Mutating a minibinder against the plasminogen PAN domain

The target is the PAN domain of plasminogen from Notamacropus eugenii.

Target sequence: ESLENYIKTEGASLSNSQKKQFVASSTEECEALCEKETEFVCRSFEHYNKEQKCVIMSENSKTSSVERKRDVVLFEKRI

Starting binder sequence: SIKILQELSDIYFEIRDRVEKGTADREDFRRKARRIIDIVVAQKNPSKVYIRFLYNSLELAKAIGDKEAARVLRETIAELES

Backbone model:
Amino acid sequence: ESLENYIKTEGASLSNSQKKQFVASSTEECEALCEKETEFVCRSFEHYNKEQKCVIMSENSKTSSVERKRDVVLFEKRI
Amino acid sequence: SIKILQELSDIYFEIRDRVEKGTADREDFRRKARRIIDIVVAQKNPSKVYIRFLYNSLELAKAIGDKEAARVLRETIAELES
């Protein structure tokens, strides 16, 4: 699945929305984890490149507050 | 499996946080690093994603000056990649 199906927002994070965290070296790895998730509907993920951290979430910017945050990129599914 | 990656990630983030904060206990660190080793070694033909946890843990062992833990991690990596 291509990242083209996501809306990318640099420097953004969803407040108090973390469901699972993983070590991931790239946004592509993080996207794959979101797509493989079966315990909840994964609607978004955040990648912290410096920390090699992936956070996947069931929320998006319509259901949770967005905050500005350095060194993170938020990806939200378009649908 | 994603469950295994989640467990490895949770353990790794915990020991990394303690090392970064200067609160790592050596016995606790070694126990958790051993758990990471055991999980990775148990994978049939562990991929680069799994072996990366050993490399990441090795950097933490070096950061706290635990030469014995670092040696065990290096030897494990060498065996898996041979």

All structures and binding outcomes here are computer predictions, not measurements.

The variant with p.Leu5His, p.Arg16Lys and p.Asn56Leu is predicted to bind more strongly than the starting binder. In the first helix, His5 keeps contact with target Phe22, reaches Leu33 and hydrogen-bonds to the Val23 backbone. Lys16 gives up arginine's salt bridge and hydrogen bond to target Glu51. In the third helix, Leu56 settles against target Val23, a nonpolar side chain that asparagine only grazed. The gains plausibly outweigh the loss, and this variant becomes the incumbent, the design on which further mutations are made.

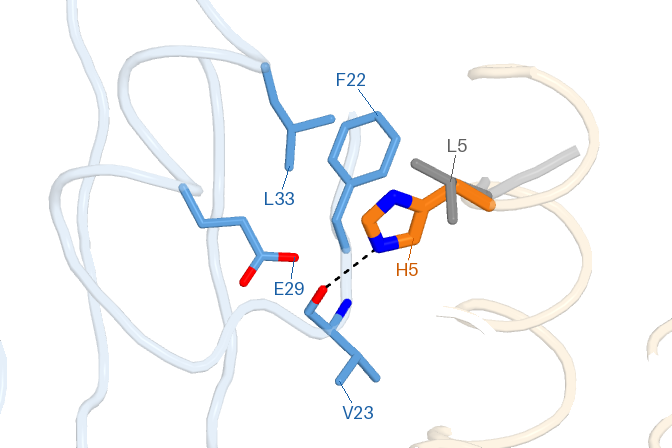
The p.Leu5His site, with the old side chain gray, the new one orange, and target Phe22, Val23, Glu29 and Leu33 blue. Dashes in these pictures mark polar contacts in a single prediction; only those that persist from model to model count as bonds in the text.

The next change is p.Ile2Phe with p.Ala33Val and p.Ala63Lys, and the predicted hold is neither tighter nor looser. In the binder's opening loop, Phe2 extends beyond target Phe22 and Leu33 to Lys36 and Glu37, while the other mutations lie off the interface. The wider contact brings no evident gain, and the incumbent stays.

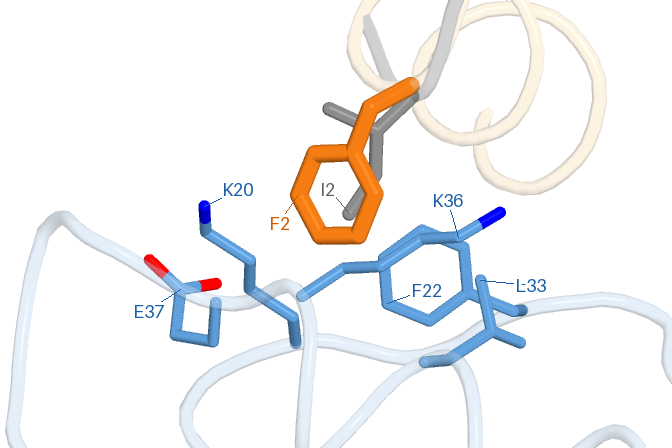
The p.Ile2Phe site beside target Phe22, Leu33, Lys36 and Glu37.

If p.Ile2Met, p.Asp10Leu, p.Ala63Lys and p.Lys67His go ahead, the incumbent is expected to be matched, so it stays. Flexible Met2 also reaches target Lys36 and Glu37, and the other new residues make no lasting contact. Binder Leu56 leaves target Val23, perhaps offsetting any gain.

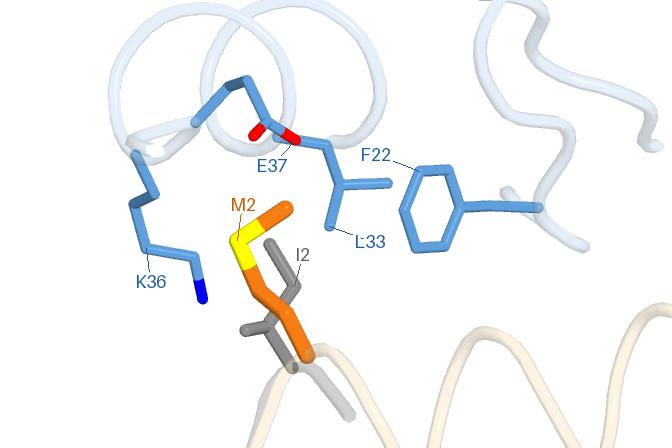
The p.Ile2Met site beside target Phe22, Leu33, Lys36 and Glu37.

The variant with p.Ile2Phe, p.Tyr12Phe and p.Tyr55Lys is predicted to bind less strongly and is dropped. Phe2 again spreads its contacts, Phe12 still meets target Val23 without tyrosine's hydroxyl, and position 55 stays off the interface. Binder Glu20 now lies near target Glu51, so repulsion between the acids may contribute, though no single mutation can be blamed.

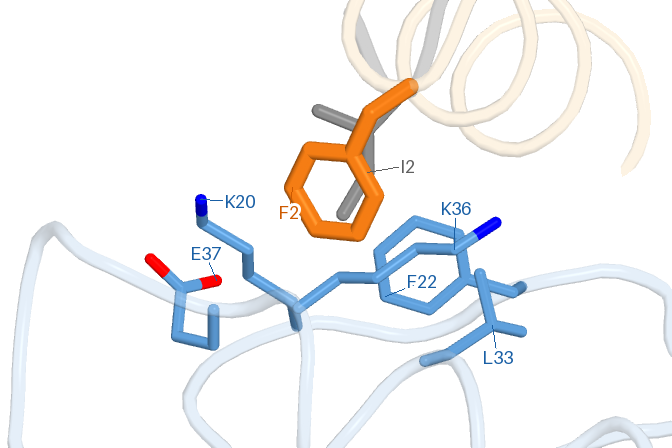
The p.Ile2Phe site with target Lys20, Phe22, Leu33, Lys36 and Glu37.

With p.Ile2Phe, p.Glu20Lys, p.Val41Arg and p.Arg52Leu, the predicted hold is slightly tighter. In the third helix, Leu52 trades a salt bridge to target Glu29 for close contact with Val23 and Gln52, while Phe2 adds target Lys36 and Glu37. Binder Lys20 and Arg41 make no stable contact, although removing the acid at position 20 may ease repulsion from target Glu51. All four mutations enter the new incumbent.

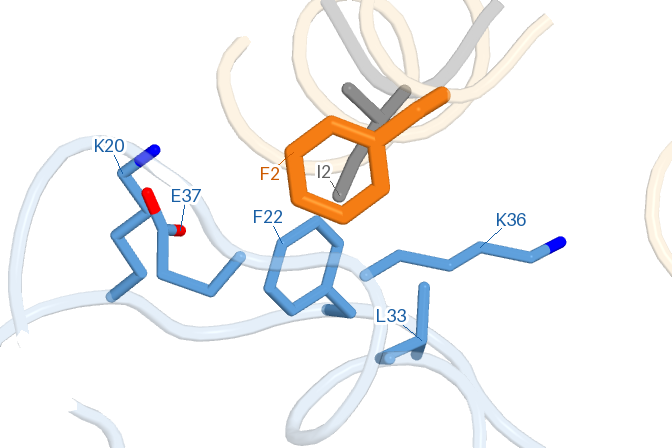
The p.Ile2Phe site among target Phe22, Leu33, Lys36 and Glu37.

If p.His5Leu and p.Phe53Ile go ahead, the incumbent is predicted to be outperformed. Leu5 forfeits the hydrogen bond to the target's Val23 backbone but still lies against Phe22 and Leu33. Binder Ile53 meets target Val23, as phenylalanine did. Aliphatic side chains may fit these nonpolar surfaces more comfortably, but the contacts alone do not explain the gain. Both mutations are carried forward.

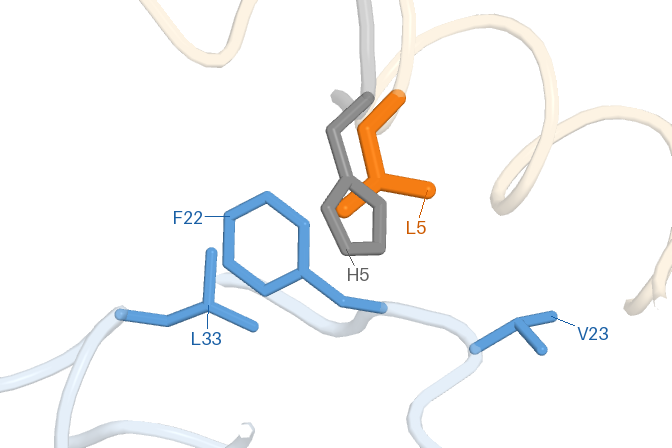
The p.His5Leu site beside target Phe22, Val23 and Leu33.

The variant with p.Phe2Ile, p.Leu5Asn and p.Asn45Arg is expected to bind less strongly and is set aside. Ile2 falls short of target Lys36, and polar Asn5 loses target Leu33, while loop position 45 stays clear of the interface. Binder Leu56 also leaves target Gln52. Poorer coverage of the nonpolar surface is a likely cause.

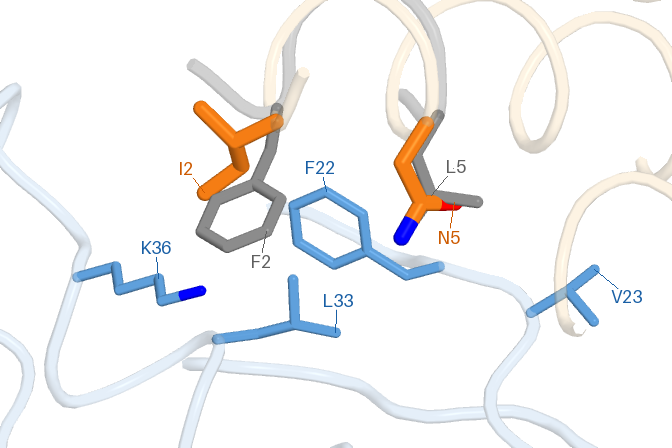
The p.Phe2Ile and p.Leu5Asn sites with target Phe22, Val23, Leu33 and Lys36.

With p.Phe2Val, p.Leu5Ile and p.Val49Leu, the modelled hold is looser, and the incumbent stays. Val2 and Leu49 keep their predecessors' partners, but Ile5 only brushes target Phe22 and Val23 and loses Leu33. Isoleucine branches closer to the backbone than leucine, so shape may matter here as well as hydrophobicity. Binder Lys3 also loses its salt bridge to target Glu39.

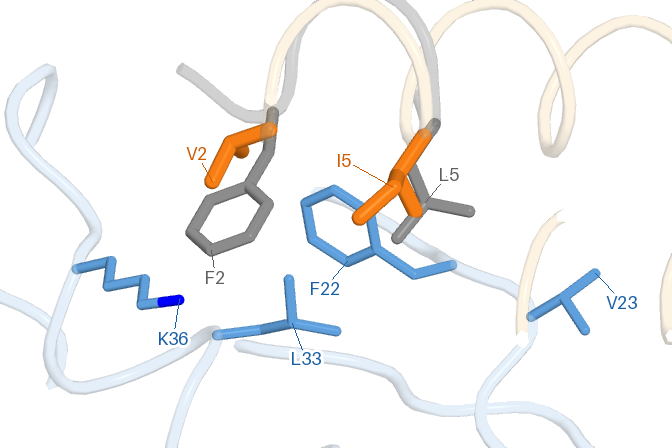
The p.Phe2Val and p.Leu5Ile sites with target Phe22, Val23, Leu33 and Lys36.

If p.Phe2Ser, p.Lys16Tyr, p.Lys20Tyr and p.Leu56Ser go ahead, the incumbent is expected to remain slightly the better binder. Small, polar Ser2 only skims target Phe22, and Ser56 leaves target Val23 and hardly reaches Gln52. Tyr16 rests against target Glu51, replacing the salt bridge that lysine makes in the incumbent, while Tyr20 has no partner. Lost nonpolar contact may explain the small decline.

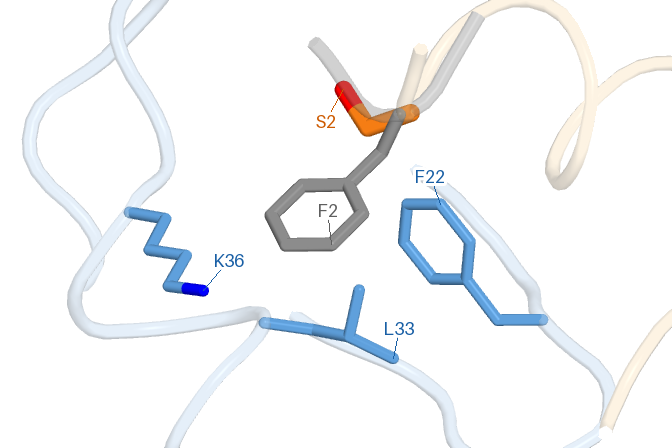
The p.Phe2Ser site beside target Phe22, Leu33 and Lys36.

With p.Lys3Arg, p.Gln6Glu and p.Asp10Thr in the first helix, the predicted hold is about the same, and none is kept. Arg3 preserves the salt bridge to target Glu39, Glu6 adds one to target Lys20, and Thr10 is unengaged. Elsewhere, binder Lys16 loses its bridge and Leu5 and Leu56 shed nonpolar contacts, possibly cancelling the new charge pair.

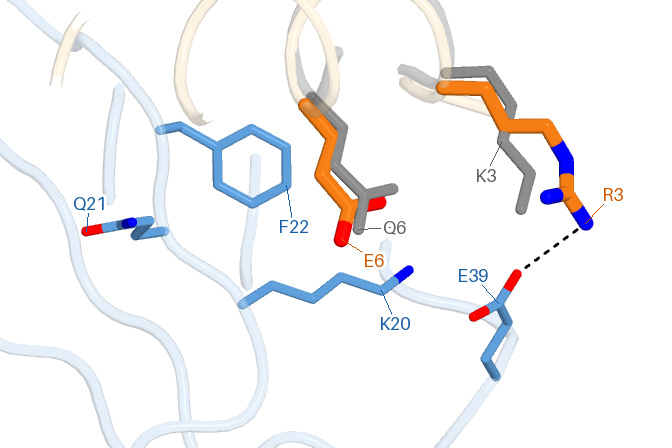
The p.Gln6Glu and p.Lys3Arg sites with target Lys20, Gln21, Phe22 and Glu39.

The variant with p.Lys3Ala, p.Glu27Gly and p.Glu79Arg is predicted to bind about as strongly as the incumbent, which stays. Alanine cannot form the salt bridge to target Glu39, and the other mutations are away from the interface. That bridge appears dispensable here, as charge pairs exposed to water often are.

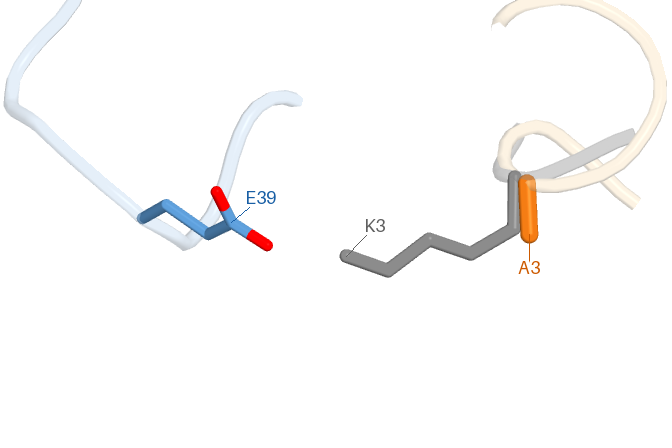
The p.Lys3Ala site beside target Glu39.

If p.Phe2Ile, p.Arg18Pro, p.Leu52Arg and p.Tyr55Arg go ahead, the incumbent is predicted to be matched, and it is retained. Ile2 keeps only target Phe22, and binder positions 49, 52 and 56 all withdraw from target Val23. Arg52 instead forms a salt bridge to target Glu29 and a hydrogen bond to target Gln52, which may compensate. Pro18 and Arg55 do not engage the target.

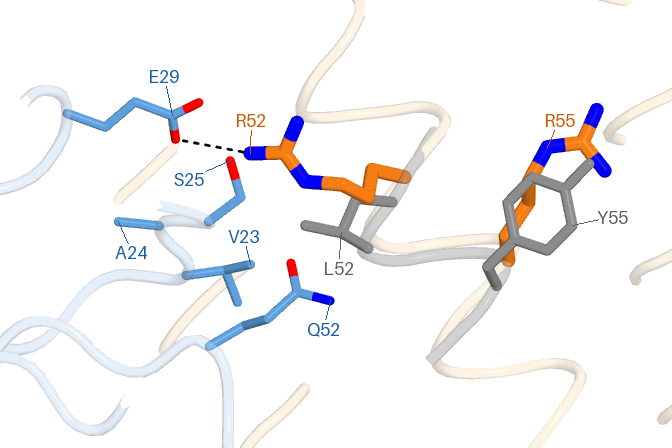
The p.Leu52Arg and p.Tyr55Arg sites with target Val23, Ser25, Glu29 and Gln52.

The variant with p.Phe2Leu, p.Leu5His, p.Asp10Ser and p.Lys16Phe is expected to bind about as strongly and is not adopted. Leu2 touches only target Phe22, Ser10 has no partner, and Phe16 leans on target Glu51 without a salt bridge. His5 restores the hydrogen bond to the target's Val23 backbone, perhaps balancing the losses.

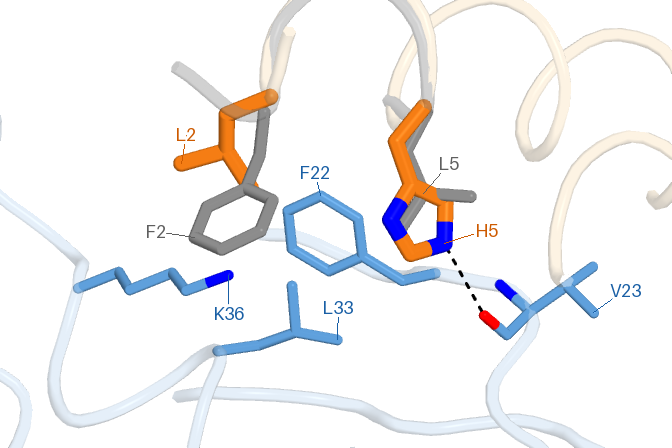
The p.Leu5His and p.Phe2Leu sites with target Phe22, Val23, Leu33 and Lys36.

With p.Phe2Ile, p.Leu5Asn, p.Lys20Glu and p.Leu52Arg, the computed hold is looser, so the incumbent stays. Neither Ile2 nor Asn5 reaches target Leu33, and Arg52 exchanges target Val23 for Ser25 and a salt bridge to Glu29. Binder Glu20 makes no contact, while Lys3 and Lys16 lose their bridges. Both Asn5 variants fare worse, but both also carry Ile2, so asparagine's share is uncertain.

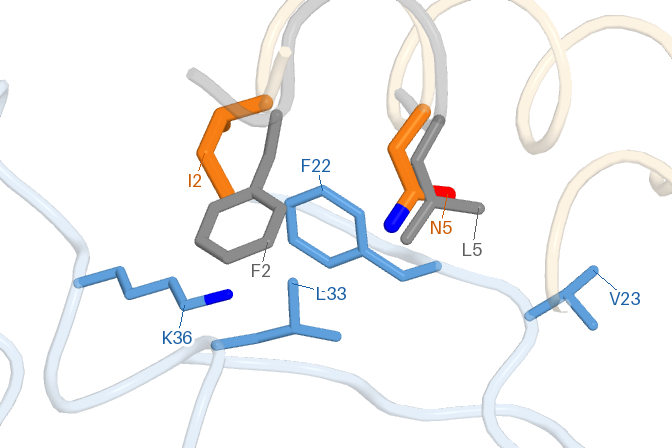
The p.Phe2Ile and p.Leu5Asn sites beside target Phe22, Val23, Leu33 and Lys36.

If p.Phe2Met, p.Lys3Ala, p.Lys16Arg and p.Arg18Ala go ahead, the incumbent is expected to be equalled, and it stays. Met2 covers phenylalanine's partners plus target Glu37, and Arg16 maintains the salt bridge to target Glu51, so both seem workable substitutes. Ala3 gives up target Glu39, again without evident cost, and Ala18 is off the interface.

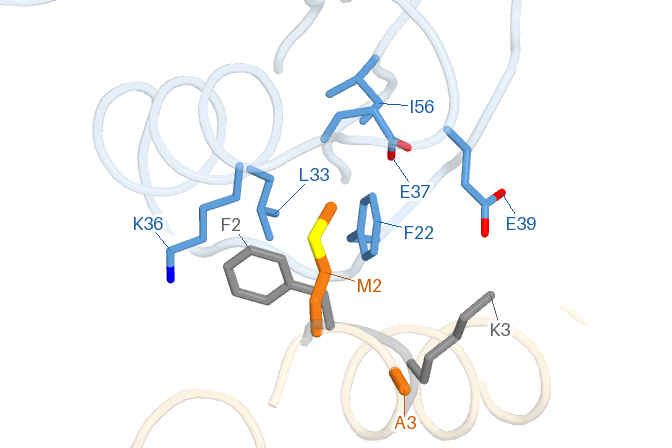
The p.Phe2Met and p.Lys3Ala sites with target Phe22, Leu33, Lys36, Glu37 and Glu39.

The variant with p.Leu5His and p.Ile53His is predicted to bind about as strongly, leaving the incumbent in place. His5 keeps target Phe22 and Leu33 and adds its hydrogen bond to the Val23 backbone, while binder His53 still touches target Val23. The added bond may offset placing a more polar ring against valine.

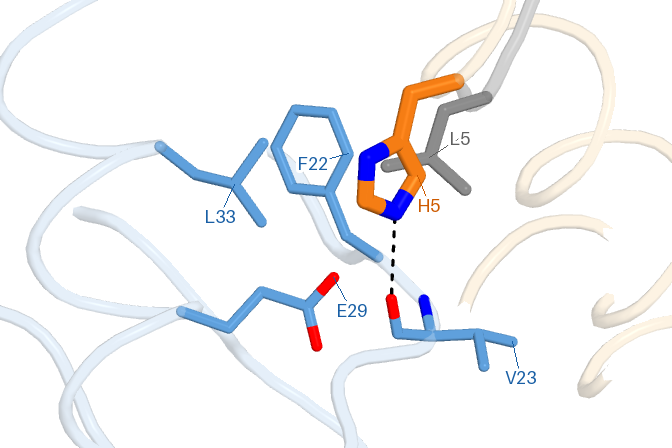
The p.Leu5His site beside target Phe22, Val23, Glu29 and Leu33.

With p.Asp10Asn, p.Lys16Tyr and p.Val49Ala, the predicted hold is neither tighter nor looser, and none is kept. Asn10 turns a faint contact with target Gln21 into a hydrogen bond, Tyr16 contacts target Glu51 without pairing charges, and short Ala49 loses target Val23. These effects appear either small or mutually cancelling.

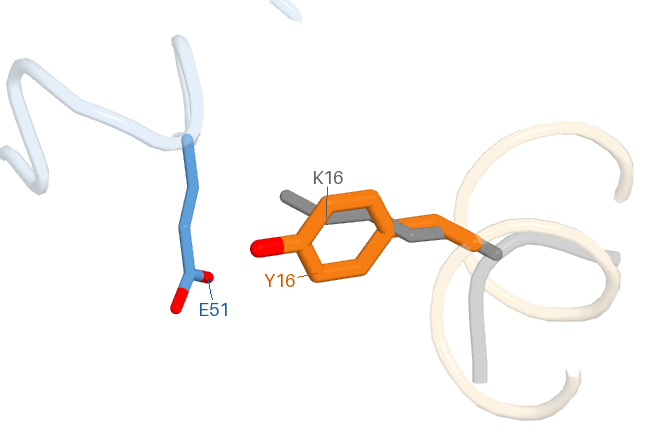
The p.Lys16Tyr site beside target Glu51.

If p.Gln6Asn, p.Ser9Trp, p.Asp10His and p.Ile53Tyr go ahead, the incumbent is predicted to remain by far the better binder. The variant cannot be placed reliably on the target, so its contacts are unknown. In the incumbent, little Ser9 sits against target Phe22 and hydrogen-bonds to the Val23 backbone. Tryptophan there could wedge the surfaces apart, although the other mutations may share the blame.

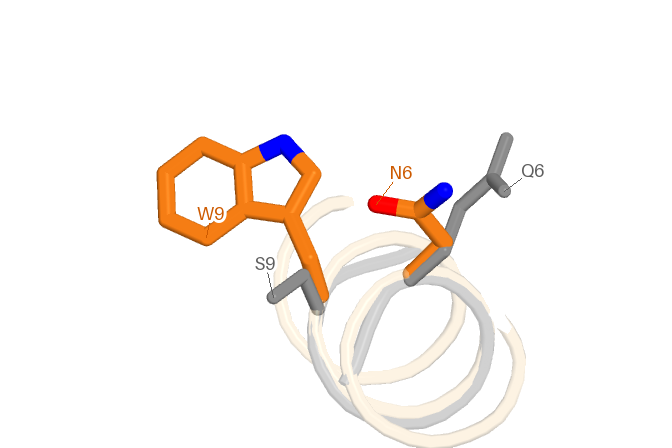
The p.Ser9Trp and p.Gln6Asn sites, with the old binder laid onto the new pose and no target residue near enough to draw.

The variant with p.Lys3Ala and p.Ile53His is expected to bind less strongly and is dropped. Ala3 loses the bridge to target Glu39, while His53 keeps target Val23. Binder Phe2 and Leu5 also leave target Leu33, and binder Gln6 leaves target Phe22. Each mutation is tolerated in other company, so its cost seems to depend on the rest of the interface.

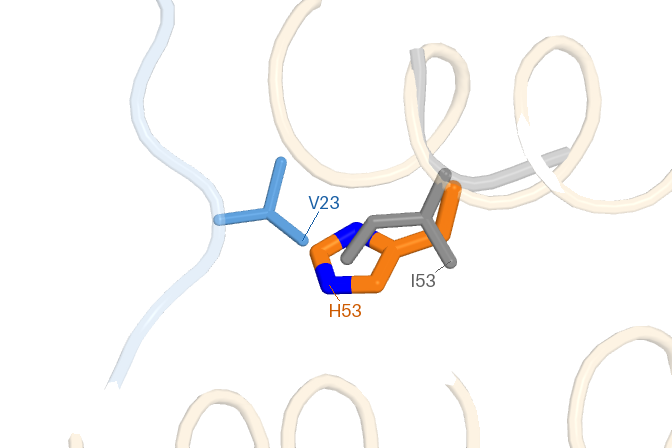
The p.Ile53His site beside target Val23.

The best design overall is the incumbent formed by p.His5Leu and p.Phe53Ile, predicted to bind far better than the start and with a confidently modelled interface. It carries p.Ile2Phe, p.Arg16Lys, p.Glu20Lys, p.Val41Arg, p.Arg52Leu, p.Phe53Ile and p.Asn56Leu, with position 5 back to leucine.

Final binder sequence: SFKILQELSDIYFEIKDRVKKGTADREDFRRKARRIIDIVRAQKNPSKVYILILYLSLELAKAIGDKEAARVLRETIAELES

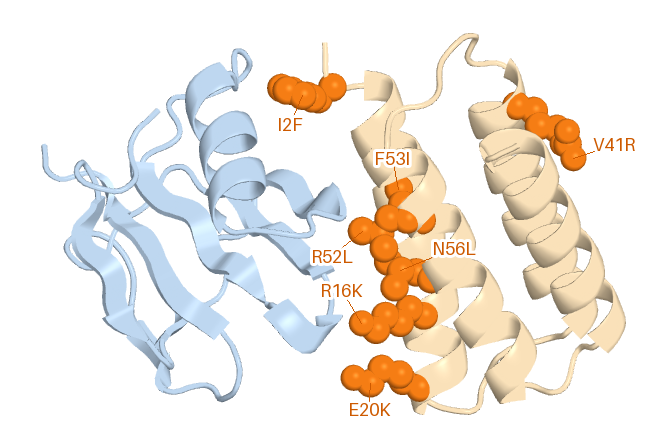
The whole final complex, with the target pale blue, the binder pale orange and side chains that differ from the start as orange spheres.

The predictions favor a binder that covers the target's nonpolar Phe22, Val23 and Leu33. Against Phe22 and Leu33, they favor a large hydrophobic residue such as phenylalanine or methionine at binder position 2, and leucine or histidine at position 5. Binder Gln6, Ser9, Tyr12 and Phe13 continue along the target strand, with Ser9 bonding to its backbone, though none is tested alone and Phe13 is never varied. Around target Val23, the favored arrangement is aliphatic side chains at binder positions 49, 52, 53 and 56, with some tolerance for substitutes. Positive residues at binder positions 3 and 16 can pair with target Glu39 and Glu51 but appear optional.

Judging from combined mutations, the predictions disfavor asparagine or isoleucine at binder position 5, serines at 2 and 56, alanine at 3 together with histidine at 53, and possibly an acid at 20. They weigh most heavily against the combination that puts a bulky ring in place of Ser9.